Interviewer: What is the target, and where does the binder sit?

Designer: It is a DUF892 family protein from Dyadobacter, possibly a single domain. The site is mostly helical. On the target, Leu157, Leu159, Leu160 and Ile161 offer a nonpolar surface, bordered by charged residues such as Asp47, Asp58, Lys152 and Lys164. All structures and binding outcomes here are computed, not measured.

Interviewer: The target sequence is: MQESDSINVDKGDLEEFFAHHLNKIYTAKTLLVSELPQLLDNAHFTDLREAIDHTIEDVKQQILRMDKIYELLPIAFSKVHSNGMNGMMEDSFSDIKLHSDNPELRDMSILFYLQTIECIEMATFQVLEMVFVKLKNDQVKKLIRQNYEASKADRTLFLLISAKYISTV

The starting design, an 81-residue minibinder, is: MSDEEVNKKLERLADIVGKIHPGVLKSVLDMVLSDVKSPKHRKRHIKYLLKSFKKELEENGIDVDKLLKEVFEDEEEEEEE

Predicted complex (target, then binder):
């Protein structure tokens, strides 16, 4: 009979894994909230600009919920750089510049970036929640779930805006 | 507004818009209904649909300005997640 259906790692190693990836997503969200005003400045149409404003609010709330996770756990924040997230940001601003004279394609470039980063971040929170099942703190699990749901909702709104653009062009 | 009222409003608006705009937009509206769970975020999607499809929704019997007012008043009263 197999027990291969459950995670069976040392609790200390699992806590370090959780802490590393929490630090990584915290660093990524902090970078995102600092960059969102620049994306807003490049956004042309009102519906995208309003969606970016909502995402700024949501990312700030996600950071506050992670601050609470750090208070509830014996984890100290340590900055963890992400080459992948930086590369996507650089590509996004290159695409914005490429389409500087076409506000519709410029907005689509912003939407593509934001949809992509929210997908990565919602997946990260989902994995953190699954890992946290073994750590058994209901308040922390709720905070991670709330961050997951916010990222998923923000991604889905950006996708809806993209679909409207394509369907009504 | 109760959570149930928010859900029913979003479902109604998504159904109307999805019937007018079949294809990729309809598919994404179905994704909204399945994936967006929190009332706060559902209200943001309601607000987006009301503003972005105002004319089409009014032609289908939706009082867009009234619903926008209801959503704005409800958001002012809610300050938590």
């Amino acid at each position: 009979m197999q027990e291969s259906d459950s995670i069976n790692v040392d609790k200390g190693d699992l806590e370090e894994f959780f802490a590393h990836h929490l630090n990584k997503i915290y660093t990524a969200k902090t970078l995102l909230v600092s960059e969102l005003p620049q994306l807003l400045d490049n956004a042309h149409f009102t519906d995208l600009r309003e969606a970016i404003d909502h995402t700024i609010e949501d990312v700030k709330q996600q950071i506050l919920r992670m601050d609470k996770i750090y208070e509830l756990l014996p984890i100290a924040f340590s900055k963890v750089h992400s080459n992948g997230m930086n590369g996507m940001m650089e590509d996004s601003f290159s695409d914005i510049k490429l389409h500087s004279d076409n506000p519709e394609l410029r907005d689509m470039s912003i939407l593509f970036y934001l949809q992509t980063i929210e997908c990565i971040e919602m997946a990260t929170f989902q994995v953190l929640e699954m890992v946290f099942v073994k750590l058994k703190n209901d308040q922390v699990k709720k905070l991670i779930r709330q961050n997951y749901e916010a990222s998923k909702a923000d991604r889905t709104l950006f996708l809806l805006i993209s679909a409207k653009y394509i369907s009504t062009v | 507004m109760s959570d149930e009222e928010v859900n029913k409003k979003l479902e109604r608006l998504a159904d109307i818009v999805g019937k007018i705009h079949p294809g990729v937009l309809k598919s994404v509206l179905d994704m909204v209904l399945s994936d967006v769970k929190s009332p706060k975020h559902r209200k943001r999607h309601i607000k987006y649909l009301l503003k972005s499809f105002k004319k089409e929704l009014e032609e289908n019997g939706i009082d867009v300005d009234k619903l926008l007012k209801e959503v704005f008043e409800d958001e002012e009263e809610e300050e938590e997640e």

Each variant is compared with the template, the best design so far, and every swap is in the binder. What is the effect of p.Leu25Glu/p.Lys37Arg on affinity?

Designer: Predicted affinity falls sharply. Leu25, in the binder's second helix, rests on target Ala163, while Lys37, in a loop, only grazes target Glu149. The variant has no reliable pose. Putting a charge against alanine may be costly, but the swaps aren't tested separately.

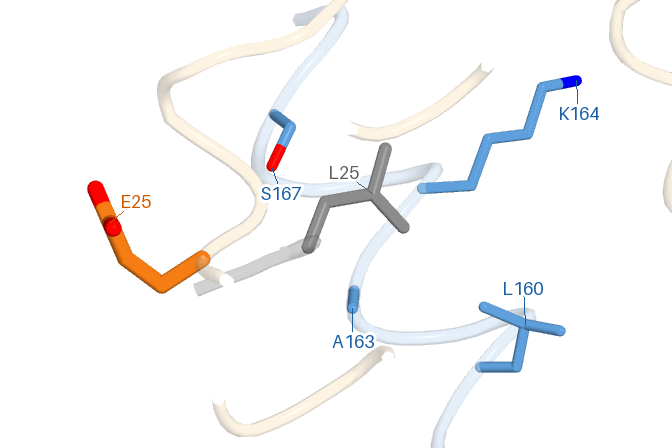
p.Leu25Glu overlaid on the template's pose near target Ala163 and Lys164, with the old side chain gray, the new orange and target residues blue. The close-ups each come from a single predicted structure, whose polar contacts are dashed; some don't hold up in repeat predictions, and the text doesn't count them.

Interviewer: Is p.Val36Leu/p.Glu81Phe expected to increase affinity?

Designer: No, a large decrease is expected. The binder's loop residue Val36 sits against target Ala153 and Thr156, whereas its terminal Glu81 makes no lasting contact. Leucine may crowd that spot, though with no dependable pose, either swap could be responsible.

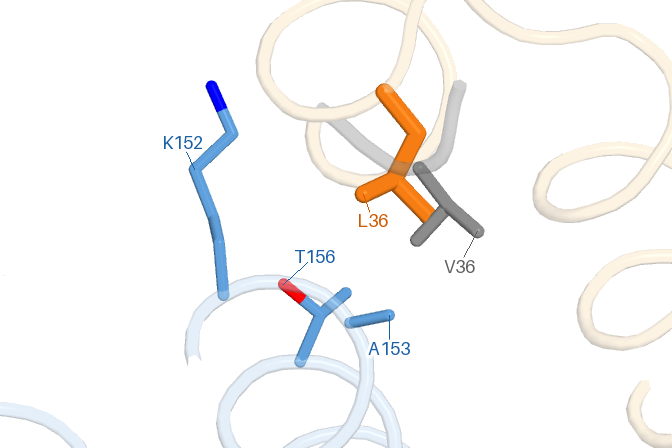
p.Val36Leu beside target Lys152, Ala153 and Thr156.

Interviewer: Is binding lost with p.Lys37Asn/p.Arg44Asn/p.His45Leu?

Designer: No, predicted binding is preserved, and the template stays. Asn37 just brushes target Lys152. In the binder's third helix, Asn44 keeps arginine's contact with target His54 but drops its salt bridges to Glu57, Asp58 and Asp154. Leu45 touches target Leu157 more lightly than histidine does. New hydrogen bonds from binder Tyr48 and Ser52 to target Asp47 may compensate.

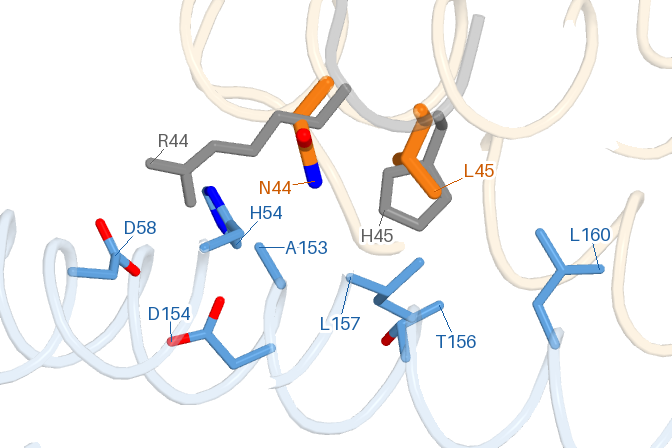
p.Arg44Asn/p.His45Leu with target His54, Asp58, Asp154 and Leu157.

Interviewer: Does p.His45Phe bind more tightly or more loosely than the template?

Designer: More tightly, by prediction, so it becomes the template. His45 lies against target Leu157 alone, while Phe45 also reaches Ala153, Thr156 and Leu160. A larger, nonpolar ring probably fills this largely hydrophobic patch better, and this swap stands alone, so the credit is clear.

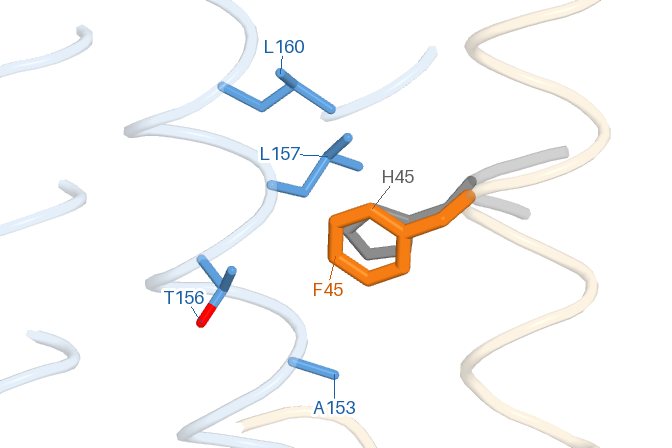
p.His45Phe among target Ala153, Thr156, Leu157 and Leu160.

Interviewer: How does p.Asp35Pro affect affinity?

Designer: Computed affinity drops steeply. Asp35, in the binder's second helix, forms a salt bridge with target Arg155 and a backbone hydrogen bond to Lys152. No trustworthy pose emerges with proline, which removes the charge and may also distort the helix.

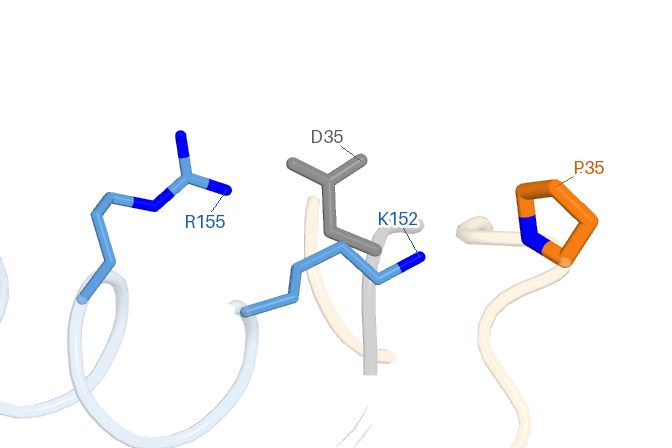
p.Asp35Pro overlaid on the template's pose by target Lys152 and Arg155.

Interviewer: Should we expect higher affinity from p.Asp35Tyr/p.Arg44Trp?

Designer: No, much lower affinity is expected. Tyr35 leans on target Lys152 but loses aspartate's hydrogen bond and salt bridge. Trp44 stays against target His54, giving up arginine's hydrogen bonds and its bridges to Asp58 and Asp154. The rings seem poor substitutes for those polar contacts, though their shares can't be separated.

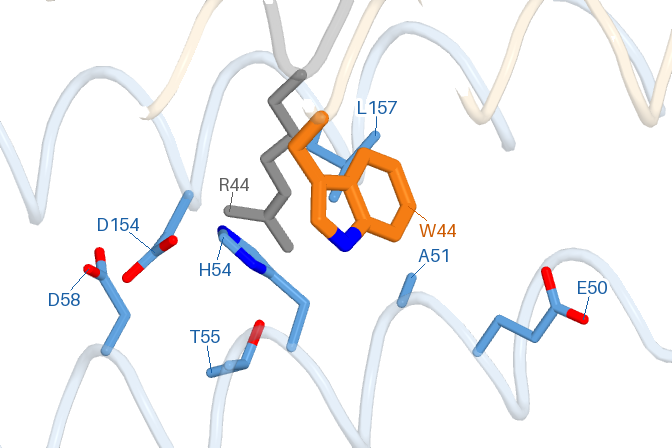
p.Arg44Trp near target His54, Asp58 and Asp154.

Interviewer: Is binding lost with p.Asp35Met?

Designer: Yes, predicted binding declines greatly, and no convincing pose remains. Methionine is comfortable in helices, so the loss with proline is probably more than a backbone problem. A short acidic side chain seems to suit the target's positively charged Lys152 and Arg155.

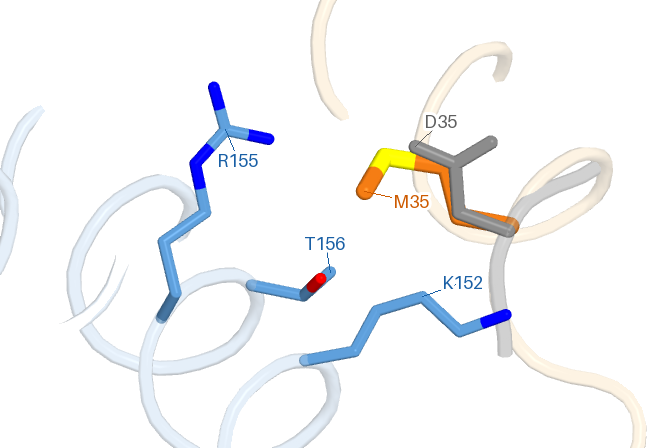
p.Asp35Met beside target Lys152, Arg155 and Thr156.

Interviewer: Is p.Val24Pro/p.Ser38Val/p.Ile62Val a tighter or looser binder?

Designer: Tighter in the prediction, and all three swaps enter the template. In the binder's loop, Val38 meets target Glu149, where serine has no stable contact. Pro24, in the second helix, touches target Ala163 less than valine does, and position 62 makes no steady contact either way. The added packing may help, but no swap is isolated.

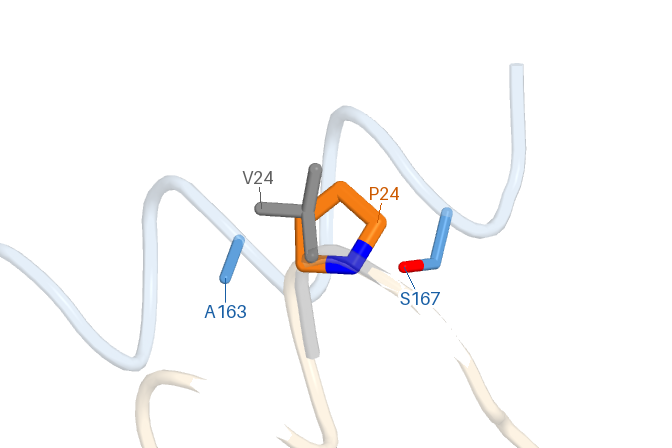
p.Val24Pro near target Ala163 and Ser167.

Interviewer: What does p.Pro24Gly/p.Leu29His/p.Val38Tyr do to affinity?

Designer: Modelled affinity decreases greatly. Gly24 loses the light touch on target Ala163, while His29 and Tyr38 keep their predecessors' target partners, Leu160 and Glu149. Binder Val28 also leaves target Ala163, and Phe45 leaves Ala153. Glycine's flexibility or histidine's polarity could matter, but the contacts don't explain so large a drop.

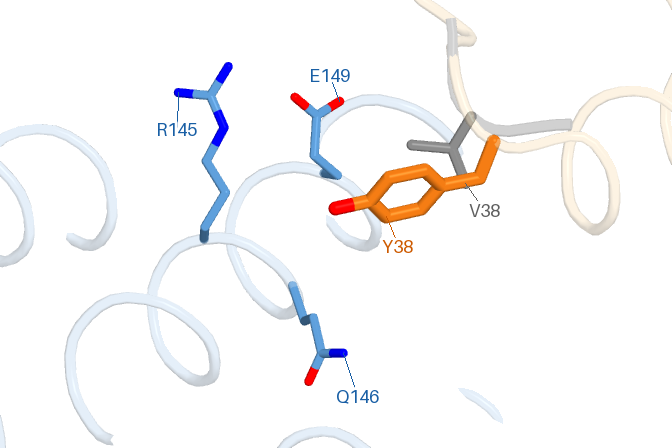
p.Val38Tyr near target Arg145, Gln146 and Glu149.

Interviewer: Is p.Arg44Met/p.Phe45Asp expected to raise affinity?

Designer: No, a large fall is expected, with no credible pose. Methionine cannot reproduce Arg44's salt bridges, and aspartate would put a charge where Phe45 covers target Leu157 and Leu160. Burying that charge is a plausible cause, though both changes may contribute.

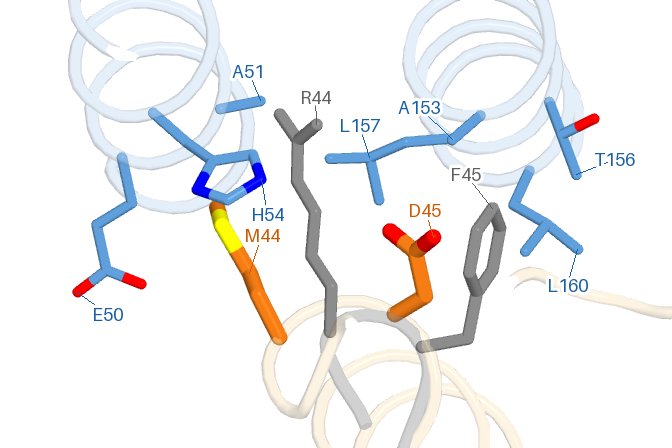
p.Arg44Met/p.Phe45Asp with target His54, Thr156, Leu157 and Leu160.

Interviewer: Is binding lost with p.Val28Leu/p.Arg44Tyr?

Designer: Yes, computed binding weakens severely, and the pose is uncertain. Val28, in the binder's second helix, nestles against target Leu159, Leu160 and Ala163, where leucine may be too bulky. Tyr44 lacks arginine's charge, but so does the tolerated asparagine in an earlier template, so charge alone may not explain this.

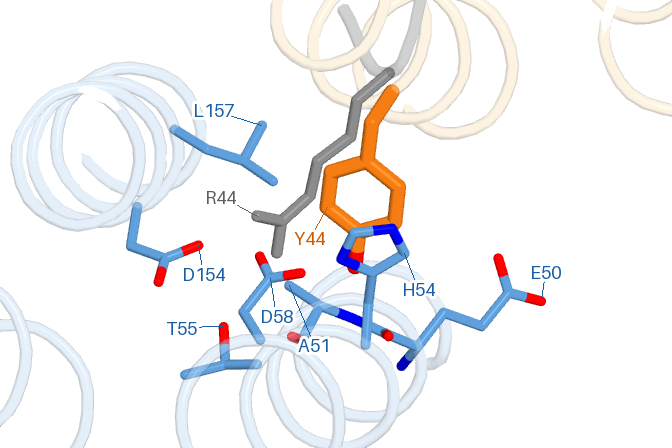
p.Arg44Tyr overlaid on the template's pose near target His54, Asp58 and Asp154.

Interviewer: Does p.Val32Ala/p.Tyr48Thr bind more tightly or more loosely?

Designer: Far more loosely, the prediction says. Ala32, in the binder's second helix, hardly reaches target Thr156, which valine sits against. Tyr48, in the third, spans target Leu157, Leu160 and Ile161 and hydrogen-bonds to Asp47, whereas threonine keeps only Leu157. Shrinking both side chains probably leaves the interface underfilled.

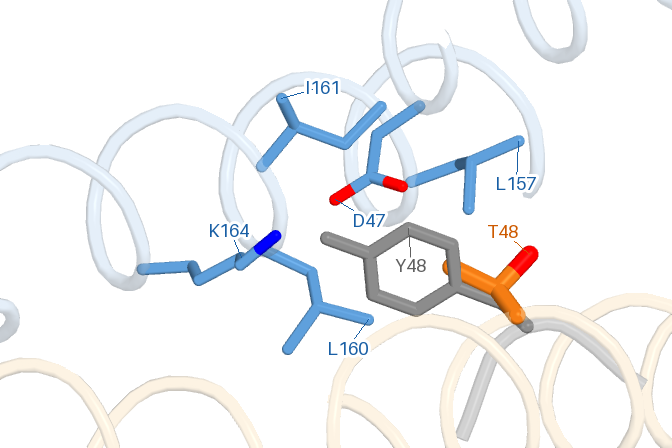
p.Tyr48Thr with target Asp47, Leu157, Leu160 and Ile161.

Interviewer: What is the effect of p.Leu49Phe?

Designer: Predicted affinity decreases heavily. Leu49, in the binder's third helix, only skims target Leu160, so lost contact explains little. The variant has no settled pose, and the ring may disturb how the binder's own helices fit together.

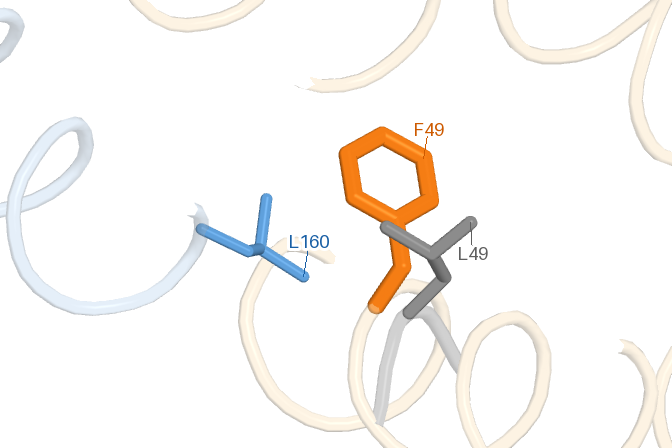
p.Leu49Phe beside target Leu160.

Interviewer: Is an increase expected from p.Pro24Met/p.Asp35Trp/p.Ser52Tyr?

Designer: No, a large decrease is expected, without a reliable pose. Larger side chains replace Pro24 by target Ala163, Asp35 by target Lys152 and Arg155, and Ser52 against target Lys164. The result fits the other swaps at position 35, so it says little about the remaining two positions.

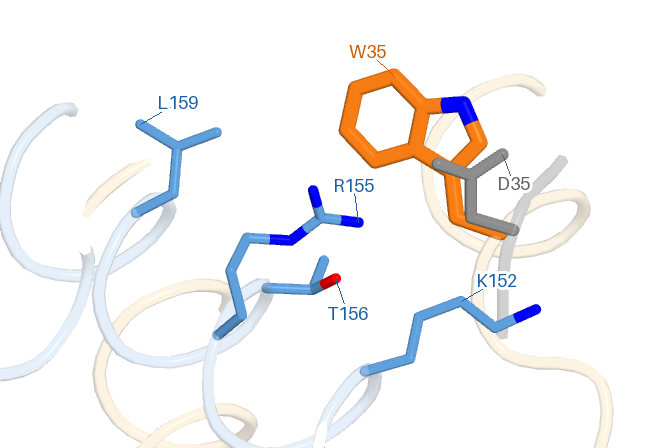
p.Asp35Trp overlaid on the template's pose near target Lys152 and Arg155.

Interviewer: Is binding lost with p.Val28Glu?

Designer: Yes, modelled binding declines sharply, and the binder finds no well-defined position. Glutamate would press a longer, charged side chain against target Leu159, Leu160 and Ala163. Taken with the leucine variant, this suggests the spot favors something both compact and nonpolar.

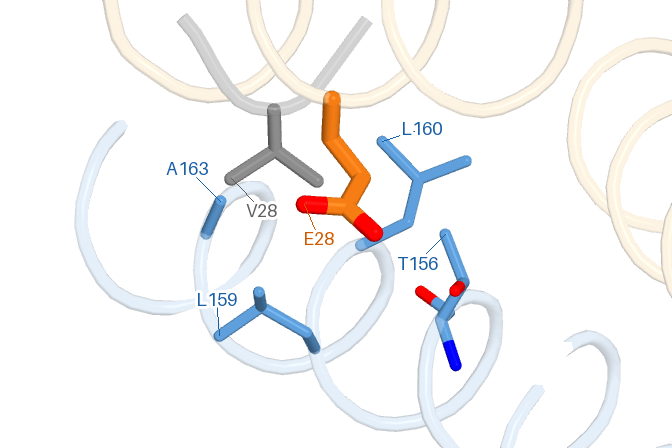
p.Val28Glu overlaid on the template's pose by target Leu159, Leu160 and Ala163.

Interviewer: Does p.Leu25Val/p.Phe53Tyr bind more tightly or more loosely?

Designer: More tightly, as computed, and both swaps join the template. Val25 keeps target Ala163 but releases Lys164, which Tyr53, in the binder's third helix, contacts just as phenylalanine does. Binder Ser52 gains hydrogen bonds to that lysine, and Pro24 settles onto target Ala163. This rearrangement may explain the gain, though neither swap is isolated. Binder Asp35 loses its bridge to target Arg155, so that bridge appears dispensable here.

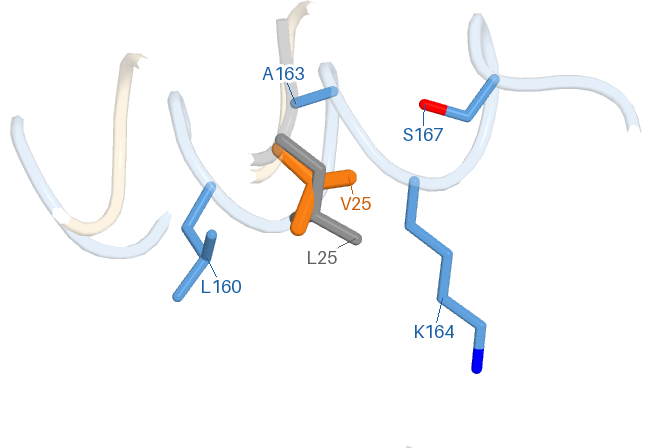
p.Leu25Val with target Leu160, Ala163, Lys164 and Ser167.

Interviewer: How does p.Pro24Gln/p.Val28Glu/p.Tyr53Ser affect affinity?

Designer: Predicted affinity falls greatly, leaving no dependable pose. Polar side chains replace Pro24 on target Ala163, Val28 on target Leu159 and Leu160, and Tyr53 on target Lys164. Glu28 alone is very damaging in the previous template, so it may suffice here.

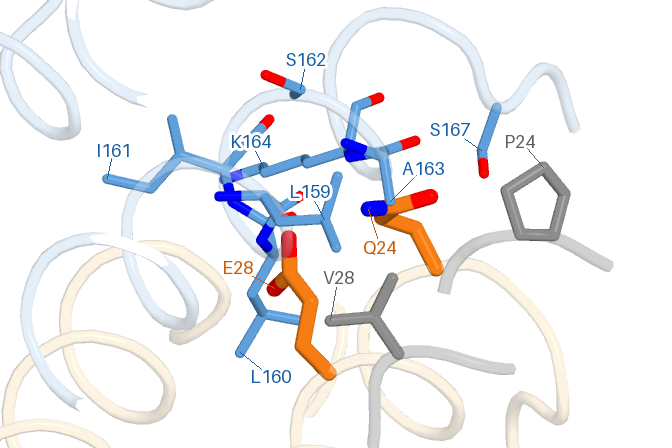
p.Val28Glu/p.Pro24Gln overlaid on the template's pose near target Leu159, Leu160 and Ala163.

Interviewer: Which design is best overall?

Designer: The one carrying p.Val24Pro/p.Leu25Val/p.Ser38Val/p.His45Phe/p.Phe53Tyr/p.Ile62Val. It is predicted to bind far better than the start, with a confidently modelled interface.

Its sequence is: MSDEEVNKKLERLADIVGKIHPGPVKSVLDMVLSDVKVPKHRKRFIKYLLKSYKKELEENGVDVDKLLKEVFEDEEEEEEE

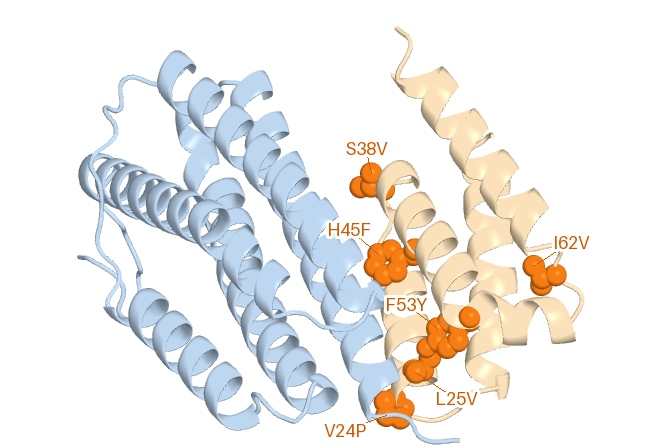
The final complex, with the target pale blue, the binder pale orange and side chains that differ from the start as orange spheres.

Interviewer: What does this target want from a binder?

Designer: The predictions favor nonpolar side chains of fitting size along the target's Thr156 to Ala163 stretch. That means phenylalanine at binder position 45, tyrosine at 48, leucine at 29 and compact valines at 25, 28, 32 and 36, although several of these are only tested in combination.

Around that core, they favor binder Asp35 by target Lys152, Arg44 toward target Asp58 and Asp154, and Ser52 and Tyr53 by target Lys164. Asparagine at 44 is tolerated in one combination.

The single swaps warn against glutamate at 28, phenylalanine at 49 and replacing Asp35. Less certainly, the combined ones disfavor acidic residues at 25 or 45, rings at 44, and shrinking 32 and 48 together.